Engineer: The target is a death-on-curing family toxin from a Sutterella type II toxin-antitoxin system: MTACIRHLAAEEIIRVHDLAVEVFGGLPGVVSQGKVEALIARVINFSAYEGIDDLYALAAMYCIAIARGHVFSDGNKRASMNSAILFLLRNGVRLRSVPGLDDVIVRTAAGEMRLPELAEYFRKMPQTVLRR

The starting design is a 92-residue minibinder: ELYYLILDVLDDEKLSKVVDEDDGDLQVEFVFDTMEAYKEIKKNGGEFDREKTLNFLNELNKKKGGKPVLSDEAIEFIVNFLEDYIKAEKAQ

A model of the two together, with the target as the first chain:
Amino acid sequence: MTACIRHLAAEEIIRVHDLAVEVFGGLPGVVSQGKVEALIARVINFSAYEGIDDLYALAAMYCIAIARGHVFSDGNKRASMNSAILFLLRNGVRLRSVPGLDDVIVRTAAGEMRLPELAEYFRKMPQTVLRR
Amino acid sequence: ELYYLILDVLDDEKLSKVVDEDDGDLQVEFVFDTMEAYKEIKKNGGEFDREKTLNFLNELNKKKGGKPVLSDEAIEFIVNFLEDYIKAEKAQ
Repeated sequence: MTACIRHLAAEEIIRVHDLAVEVFGGLPGVVSQGKVEALIARVINFSAYEGIDDLYALAAMYCIAIARGHVFSDGNKRASMNSAILFLLRNGVRLRSVPGLDDVIVRTAAGEMRLPELAEYFRKMPQTVLRR
Repeated sequence: ELYYLILDVLDDEKLSKVVDEDDGDLQVEFVFDTMEAYKEIKKNGGEFDREKTLNFLNELNKKKGGKPVLSDEAIEFIVNFLEDYIKAEKAQ
């Protein structure tokens, strides 16, 4: 069954970041709301153009784009992971934390994790899948 | 971290009947409302107060502006989770 993929809104990604800053500290502020909107459009367009409906590949795209896109003044790595978590949750996948995840996000921000590798990492993470 | 603990709460079978597992927007809103309530607790000195937290979440529901509204039972799960989380946080 091909389910309609539900993407994140720009305000949701910004909200994820802002909540973390307000709760855990860090520099507030987004570099540009337009950059966040453009990032989402790129994920949606790539998915539509390439015919990609793999949730884990799309989650990896969000994570890479946010982690390396400099869309926030601070906390891009944290925002990237939390946004990927929420994207998967919206689409019926609840991830569970594993040791080493921080290293994966650091490697992603550094350009050392490519899309297929990160997608496979998310696919293999402990998780509950609500729609099979 | 806190997001993963909230996701663990969403695995609860009693909660899945109230926060429909097939409603991804509602699942995401549960996470956001939990985070907003936690933020409010920390802004007010970090002390858990059940009535204040419940009132905050009820007021937040009134301001949803087209986003999913959490049921009273779902809000009770949030309040119970935050009570336990704050207590555990202070015990460290």

Where does it sit?

Analyst: Binder helix 1 lies against target N82, I85, L89 and the stretch around R94. Helix 2 covers a hydrophobic patch of target V16, L19, V23 and L86, bordered by charged R6, E12, R15, E22 and R90. None of these binders has been made or assayed, so structures and outcomes alike are predictions.

Engineer: With that design as the parent, how would you classify the E21H, E36P mutant?

Analyst: Strongly affinity-reducing, by prediction. H21 still touches target L130, but P36 loses the salt bridge to target R15. Proline also lacks a backbone amide hydrogen and may distort helix 2.

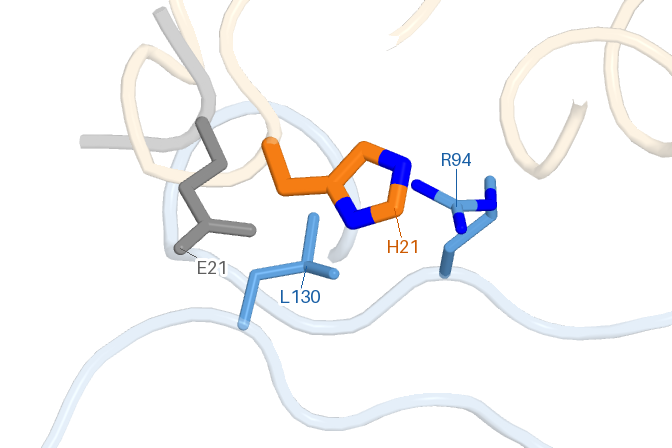
E21H near target R94 and L130, with the old side chain gray, the new one orange and target residues blue. Only one of the repeated predictions is pictured each time, with dashes for its possible hydrogen bonds; the discussion ignores those that don't recur across predictions.

Engineer: Does L10W with Q27I leave affinity intact?

Analyst: No, predicted affinity drops sharply, and the mutant cannot be placed reliably. In the parent both residues touch target L89, and Q27 hydrogen-bonds to target R94. Isoleucine cannot make that bond, and tryptophan may be too bulky.

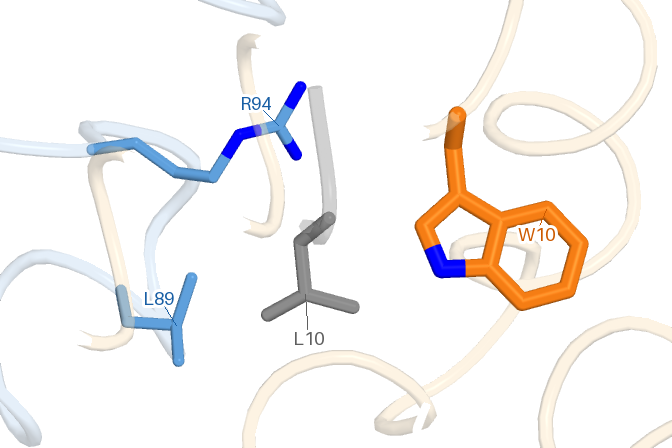
L10W, overlaid on the parent's pose, beside target L89 and R94.

Engineer: Is the interaction likely to be reinforced by Y3F with V31W?

Analyst: No, it is predicted to stay about the same, so the parent stands. F3 keeps target N82 and adds F24 and I85, while W31 keeps target L86 and adds V16. Extra hydrophobic contact brings no evident gain here.

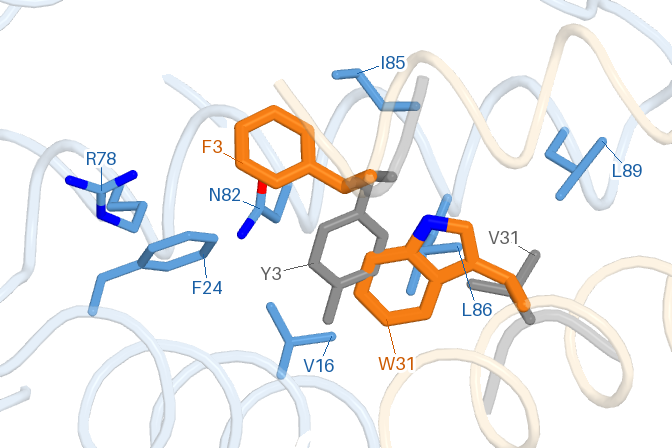
Y3F and V31W among target V16, F24, N82, I85 and L86.

Engineer: Is L7W with G24Y harmful or helpful to the complex?

Analyst: Harmful, as modelled. W7 extends from target L89 to I85 and R94, and Y24 reaches target G92, L130 and the R132 backbone. However, binder Y4 and L10 lose contacts, suggesting that the added bulk displaces helix 1.

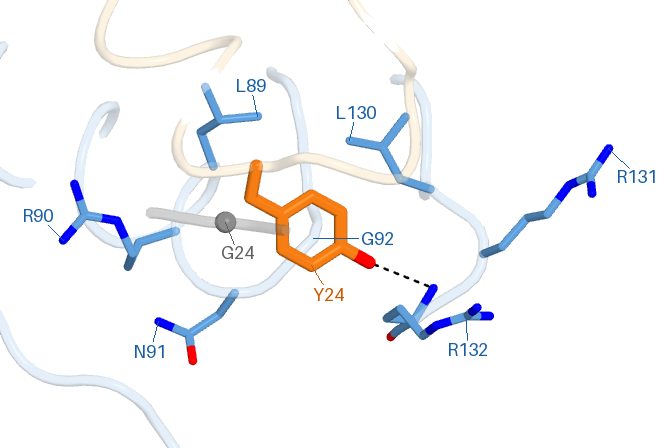
G24Y near target G92, L130 and R132.

Engineer: Evaluate the effect of V28K with K67M.

Analyst: Computed affinity decreases greatly, with no dependable bound arrangement. Methionine removes a positive charge near target R15, but lysine puts one where V28 rests against target L89 and R90. Repulsion and lost hydrophobic packing there are plausible causes.

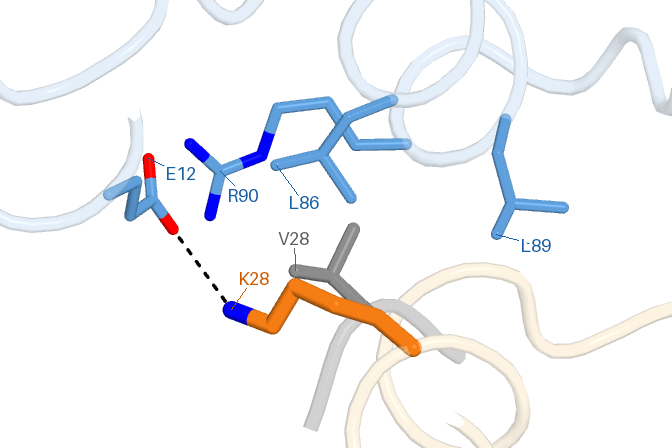
V28K beside target E12, L86, L89 and R90.

Engineer: What happens when V28K comes with Y3M?

Analyst: Predicted affinity falls steeply, and placement is again uncertain. Methionine replaces a ring touching target N82, but V28K is common to both mutants and the likelier cause, though it never appears alone.

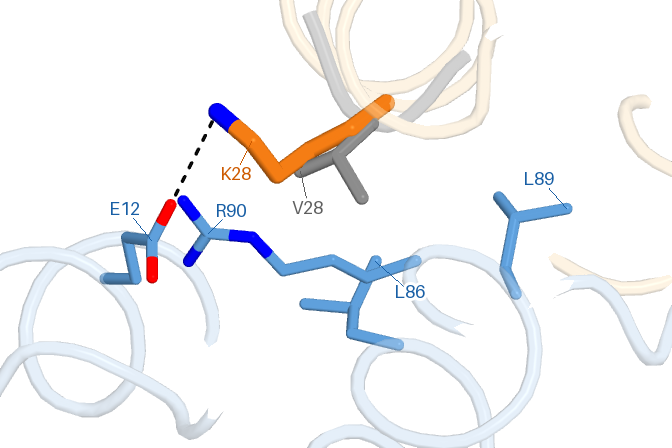
V28K with target E12, L86, L89 and R90 around it.

Engineer: How would you classify D25G with K39Q?

Analyst: Affinity-reducing in the prediction. G25 gives up salt bridges to target R6 and R90. Q39 still lies against target L19, E22 and V23, but the salt bridge to E22 becomes a hydrogen bond. Helix 2 thus loses charge pairing at both ends.

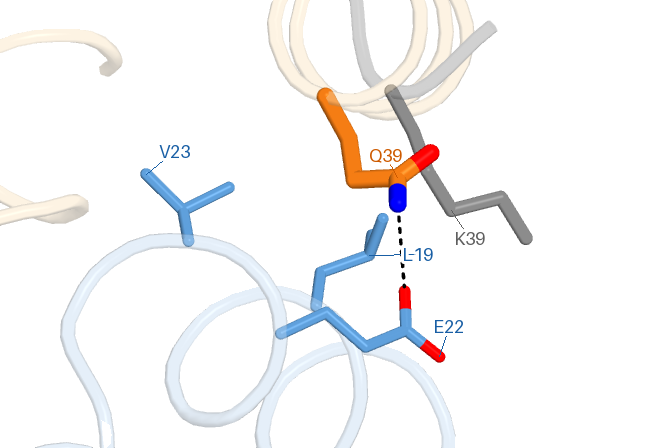
K39Q against target L19, E22 and V23.

Engineer: Does Y3F with F32Y preserve affinity?

Analyst: No, modelled affinity drops. F3 adds target I85 and L86. Y32 hydrogen-bonds to target E12 but leaves V16 and L19, so its hydroxyl may draw the ring off the hydrophobic patch.

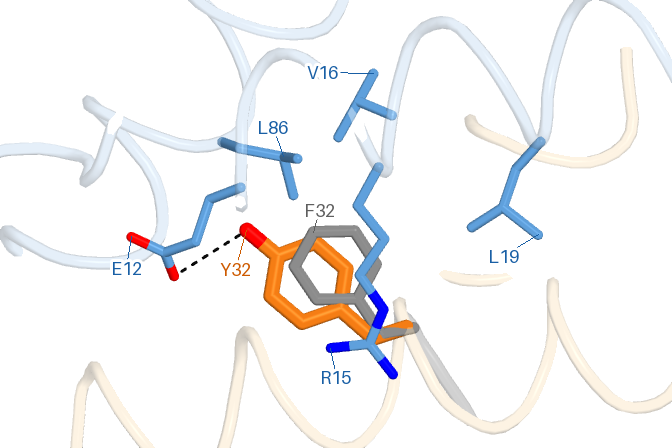
F32Y among target E12, R15, V16, L19 and L86.

Engineer: Is D25T with E36P likely to reinforce the interaction?

Analyst: No, it is predicted to be severely undermined, leaving no trustworthy pose. The mutant removes the acids that pair with target R6, R90 and R15, and again puts proline in helix 2.

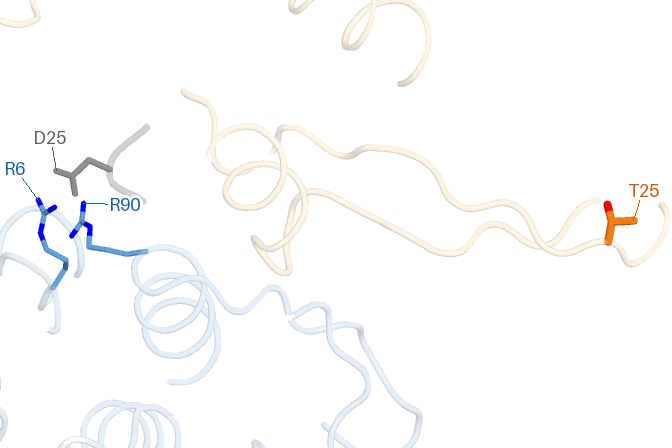
D25T, overlaid on the parent's pose, near target R6 and R90.

Engineer: Does Y3S with F32D help or harm the complex?

Analyst: It is expected to harm it. S3 hydrogen-bonds to target N82. D32 gains a salt bridge to target R15, but sits near the like-charged E12 and abandons V16, L19 and L86. The new polar bonds apparently cannot replace the ring's packing.

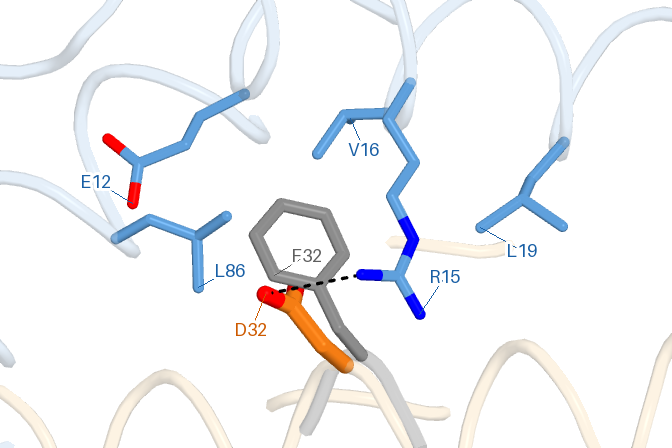
F32D among target E12, R15, V16, L19 and L86.

Engineer: What is the effect of G24W with E36D?

Analyst: Predicted affinity decreases greatly. W24 spreads over target R90 to G92, L130 and R131, while the shorter D36 keeps target R15 but loses L19. Binder Y4 and L7 also shed contacts, so bulk at position 24 may disturb how helix 1 sits.

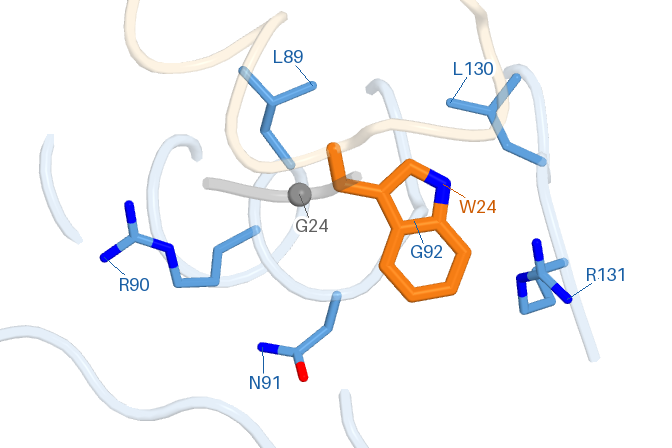
G24W near target R90, N91, G92, L130 and R131.

Engineer: What happens to affinity with Y3L and F32V?

Analyst: It falls in the prediction. L3 adds target I85, but V32 only grazes target R15 and V16. Valine is hydrophobic, yet seems too small to span the surface that phenylalanine covers.

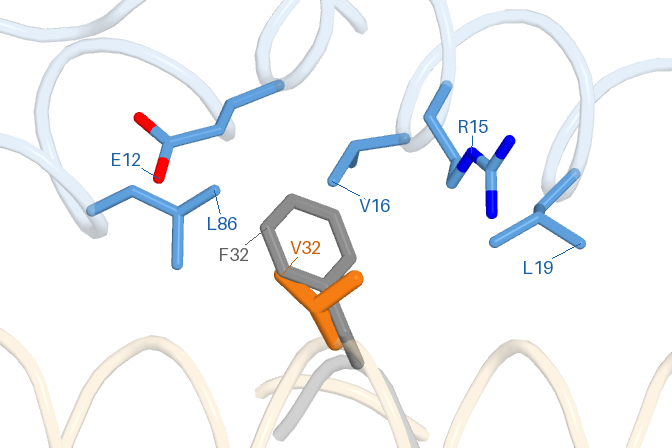
F32V near target E12, R15, V16, L19 and L86.

Engineer: Classify the D25R, K67D mutant.

Analyst: Strongly affinity-reducing, as computed. R25 loses the salt bridges to target R6 and R90 and brings positive charge toward them. D67 removes a like charge near target R15 but finds no lasting partner, so it probably offers little compensation.

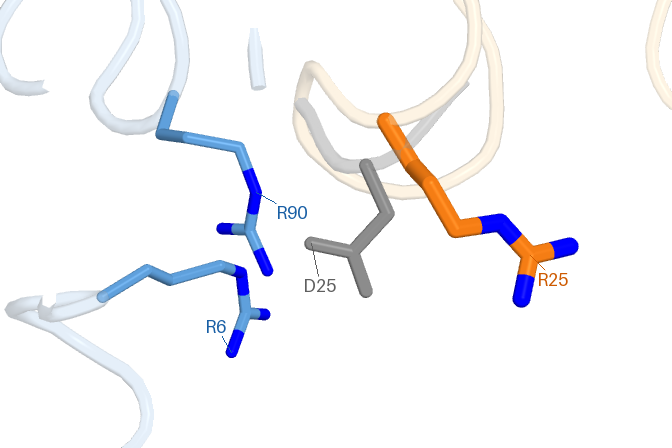
D25R near target R6 and R90.

Engineer: Does E1D with K67R leave affinity intact?

Analyst: Predicted affinity actually increases, and this mutant becomes the parent. E1 only brushes target R78 and N82, D1 has no stable contact, and R67 remains a like charge near target R15. These contacts don't explain the gain.

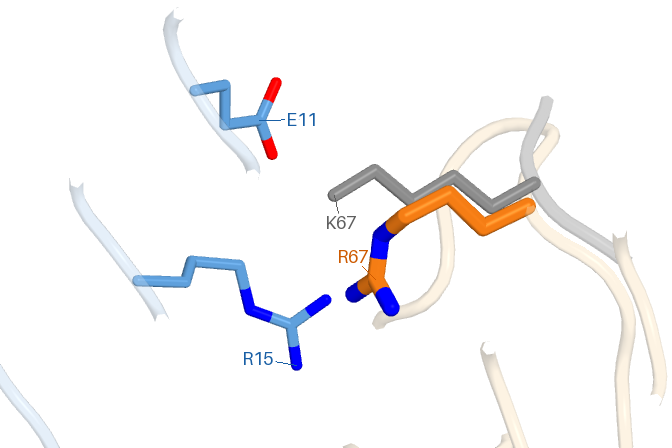
K67R near target E11 and R15.

Engineer: Is the interaction likely to be reinforced by D25S with F32D?

Analyst: No, it is predicted to be badly undermined, with no reliable placement. The mutant removes both the parent's salt bridge to target R90 and the ring covering target V16, L19 and L86, probably costing helix 2 its main anchors.

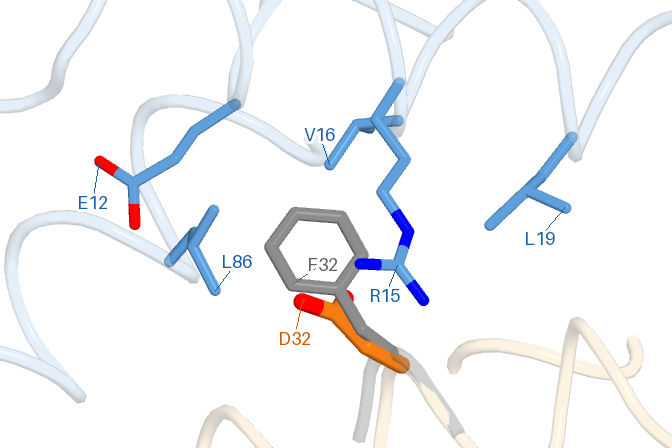
F32D beside target E12, R15, V16, L19 and L86.

Engineer: Is L2Y with F30L harmful or helpful?

Analyst: Helpful, as modelled, and both are carried forward. Y2 lightly meets target F24, where L2 has no stable contact, and position 30 stays off the target. Binder Y3 gains a hydrogen bond to target D102 and binder I6 meets target N82, while binder Y4 leaves target I85, L95 and R96. Helix 1 may settle better, but neither mutation can be credited alone.

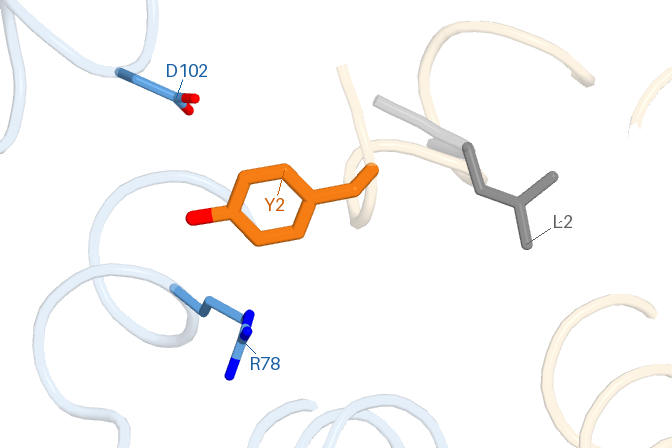
L2Y, with the old binder overlaid on the new pose, near target R78 and D102.

Engineer: Evaluate the effect of S16D with E21P.

Analyst: Computed affinity increases, making this the parent. Position 16, previously off the target, takes over the salt bridge to target R94 that E21 makes in the preceding parent. P21 keeps target L130, and binder Q27 regains its hydrogen bond to target R94. Proline may steady this loop, though its share is unknown.

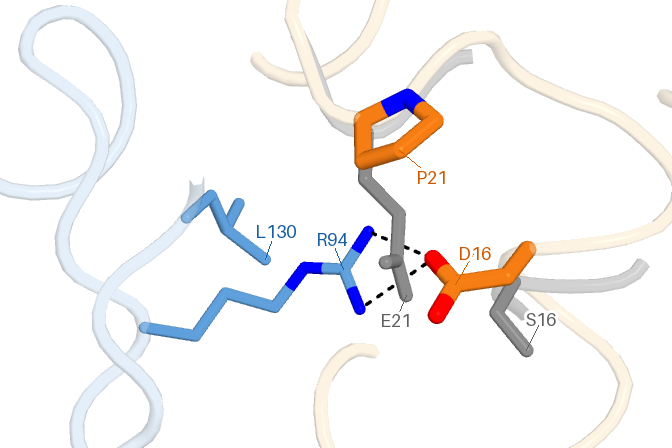
E21P and S16D beside target R94 and L130.

Engineer: What happens when L10E and K39A are introduced?

Analyst: Predicted affinity falls, and the binder shifts. E10 loses target L89, while A39 loses target L19, V23 and the salt bridge to E22. A carboxylate is a poor partner for leucine, and alanine lacks both lysine's reach and its charge, so either could contribute.

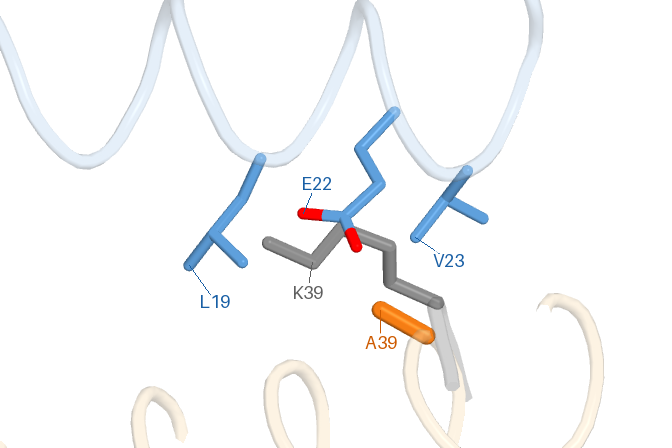
K39A near target L19, E22 and V23.

Engineer: Which design is best overall?

Analyst: The one carrying E1D, L2Y, S16D, E21P, F30L and K67R, which is predicted to bind far better than the start and has a confidently modelled interface: DYYYLILDVLDDEKLDKVVDPDDGDLQVELVFDTMEAYKEIKKNGGEFDREKTLNFLNELNKKKGGRPVLSDEAIEFIVNFLEDYIKAEKAQ

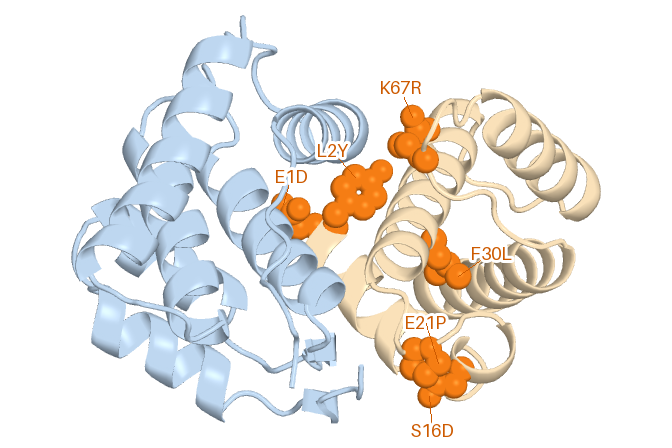
The final complex, with the target pale blue, the binder pale orange and side chains that differ from the start as orange spheres.

Engineer: What does this target want from a binder?

Analyst: The predictions favor a hydrophobic face on helix 2, with F32 over target V16, L19 and L86, supported by binder V28, V31 and M35. Around it they favor complementary charges: D25 for target R6 and R90, E36 for target R15, and K39 for target E22. Target R94 takes an acid at binder position 16 and a hydrogen bond from Q27, with P21 nearby against target L130.

On helix 1 of the final model, Y2 covers target L19, A20, V23 and F24, Y3 bonds to target N82 and D102, and L7 and L10 meet target I85 and L89 respectively. Binder D1 and D11 pair with target R78 and R96.

Because the mutations come in pairs, rules for single positions are inferences. Still, the predictions disfavor losing the acid at 25, lysine at 28, smaller or more polar residues at 32, large aromatics at 24 and proline at helical position 36. They favor keeping the hydrophobic center and its charged rim together over simply adding contacts.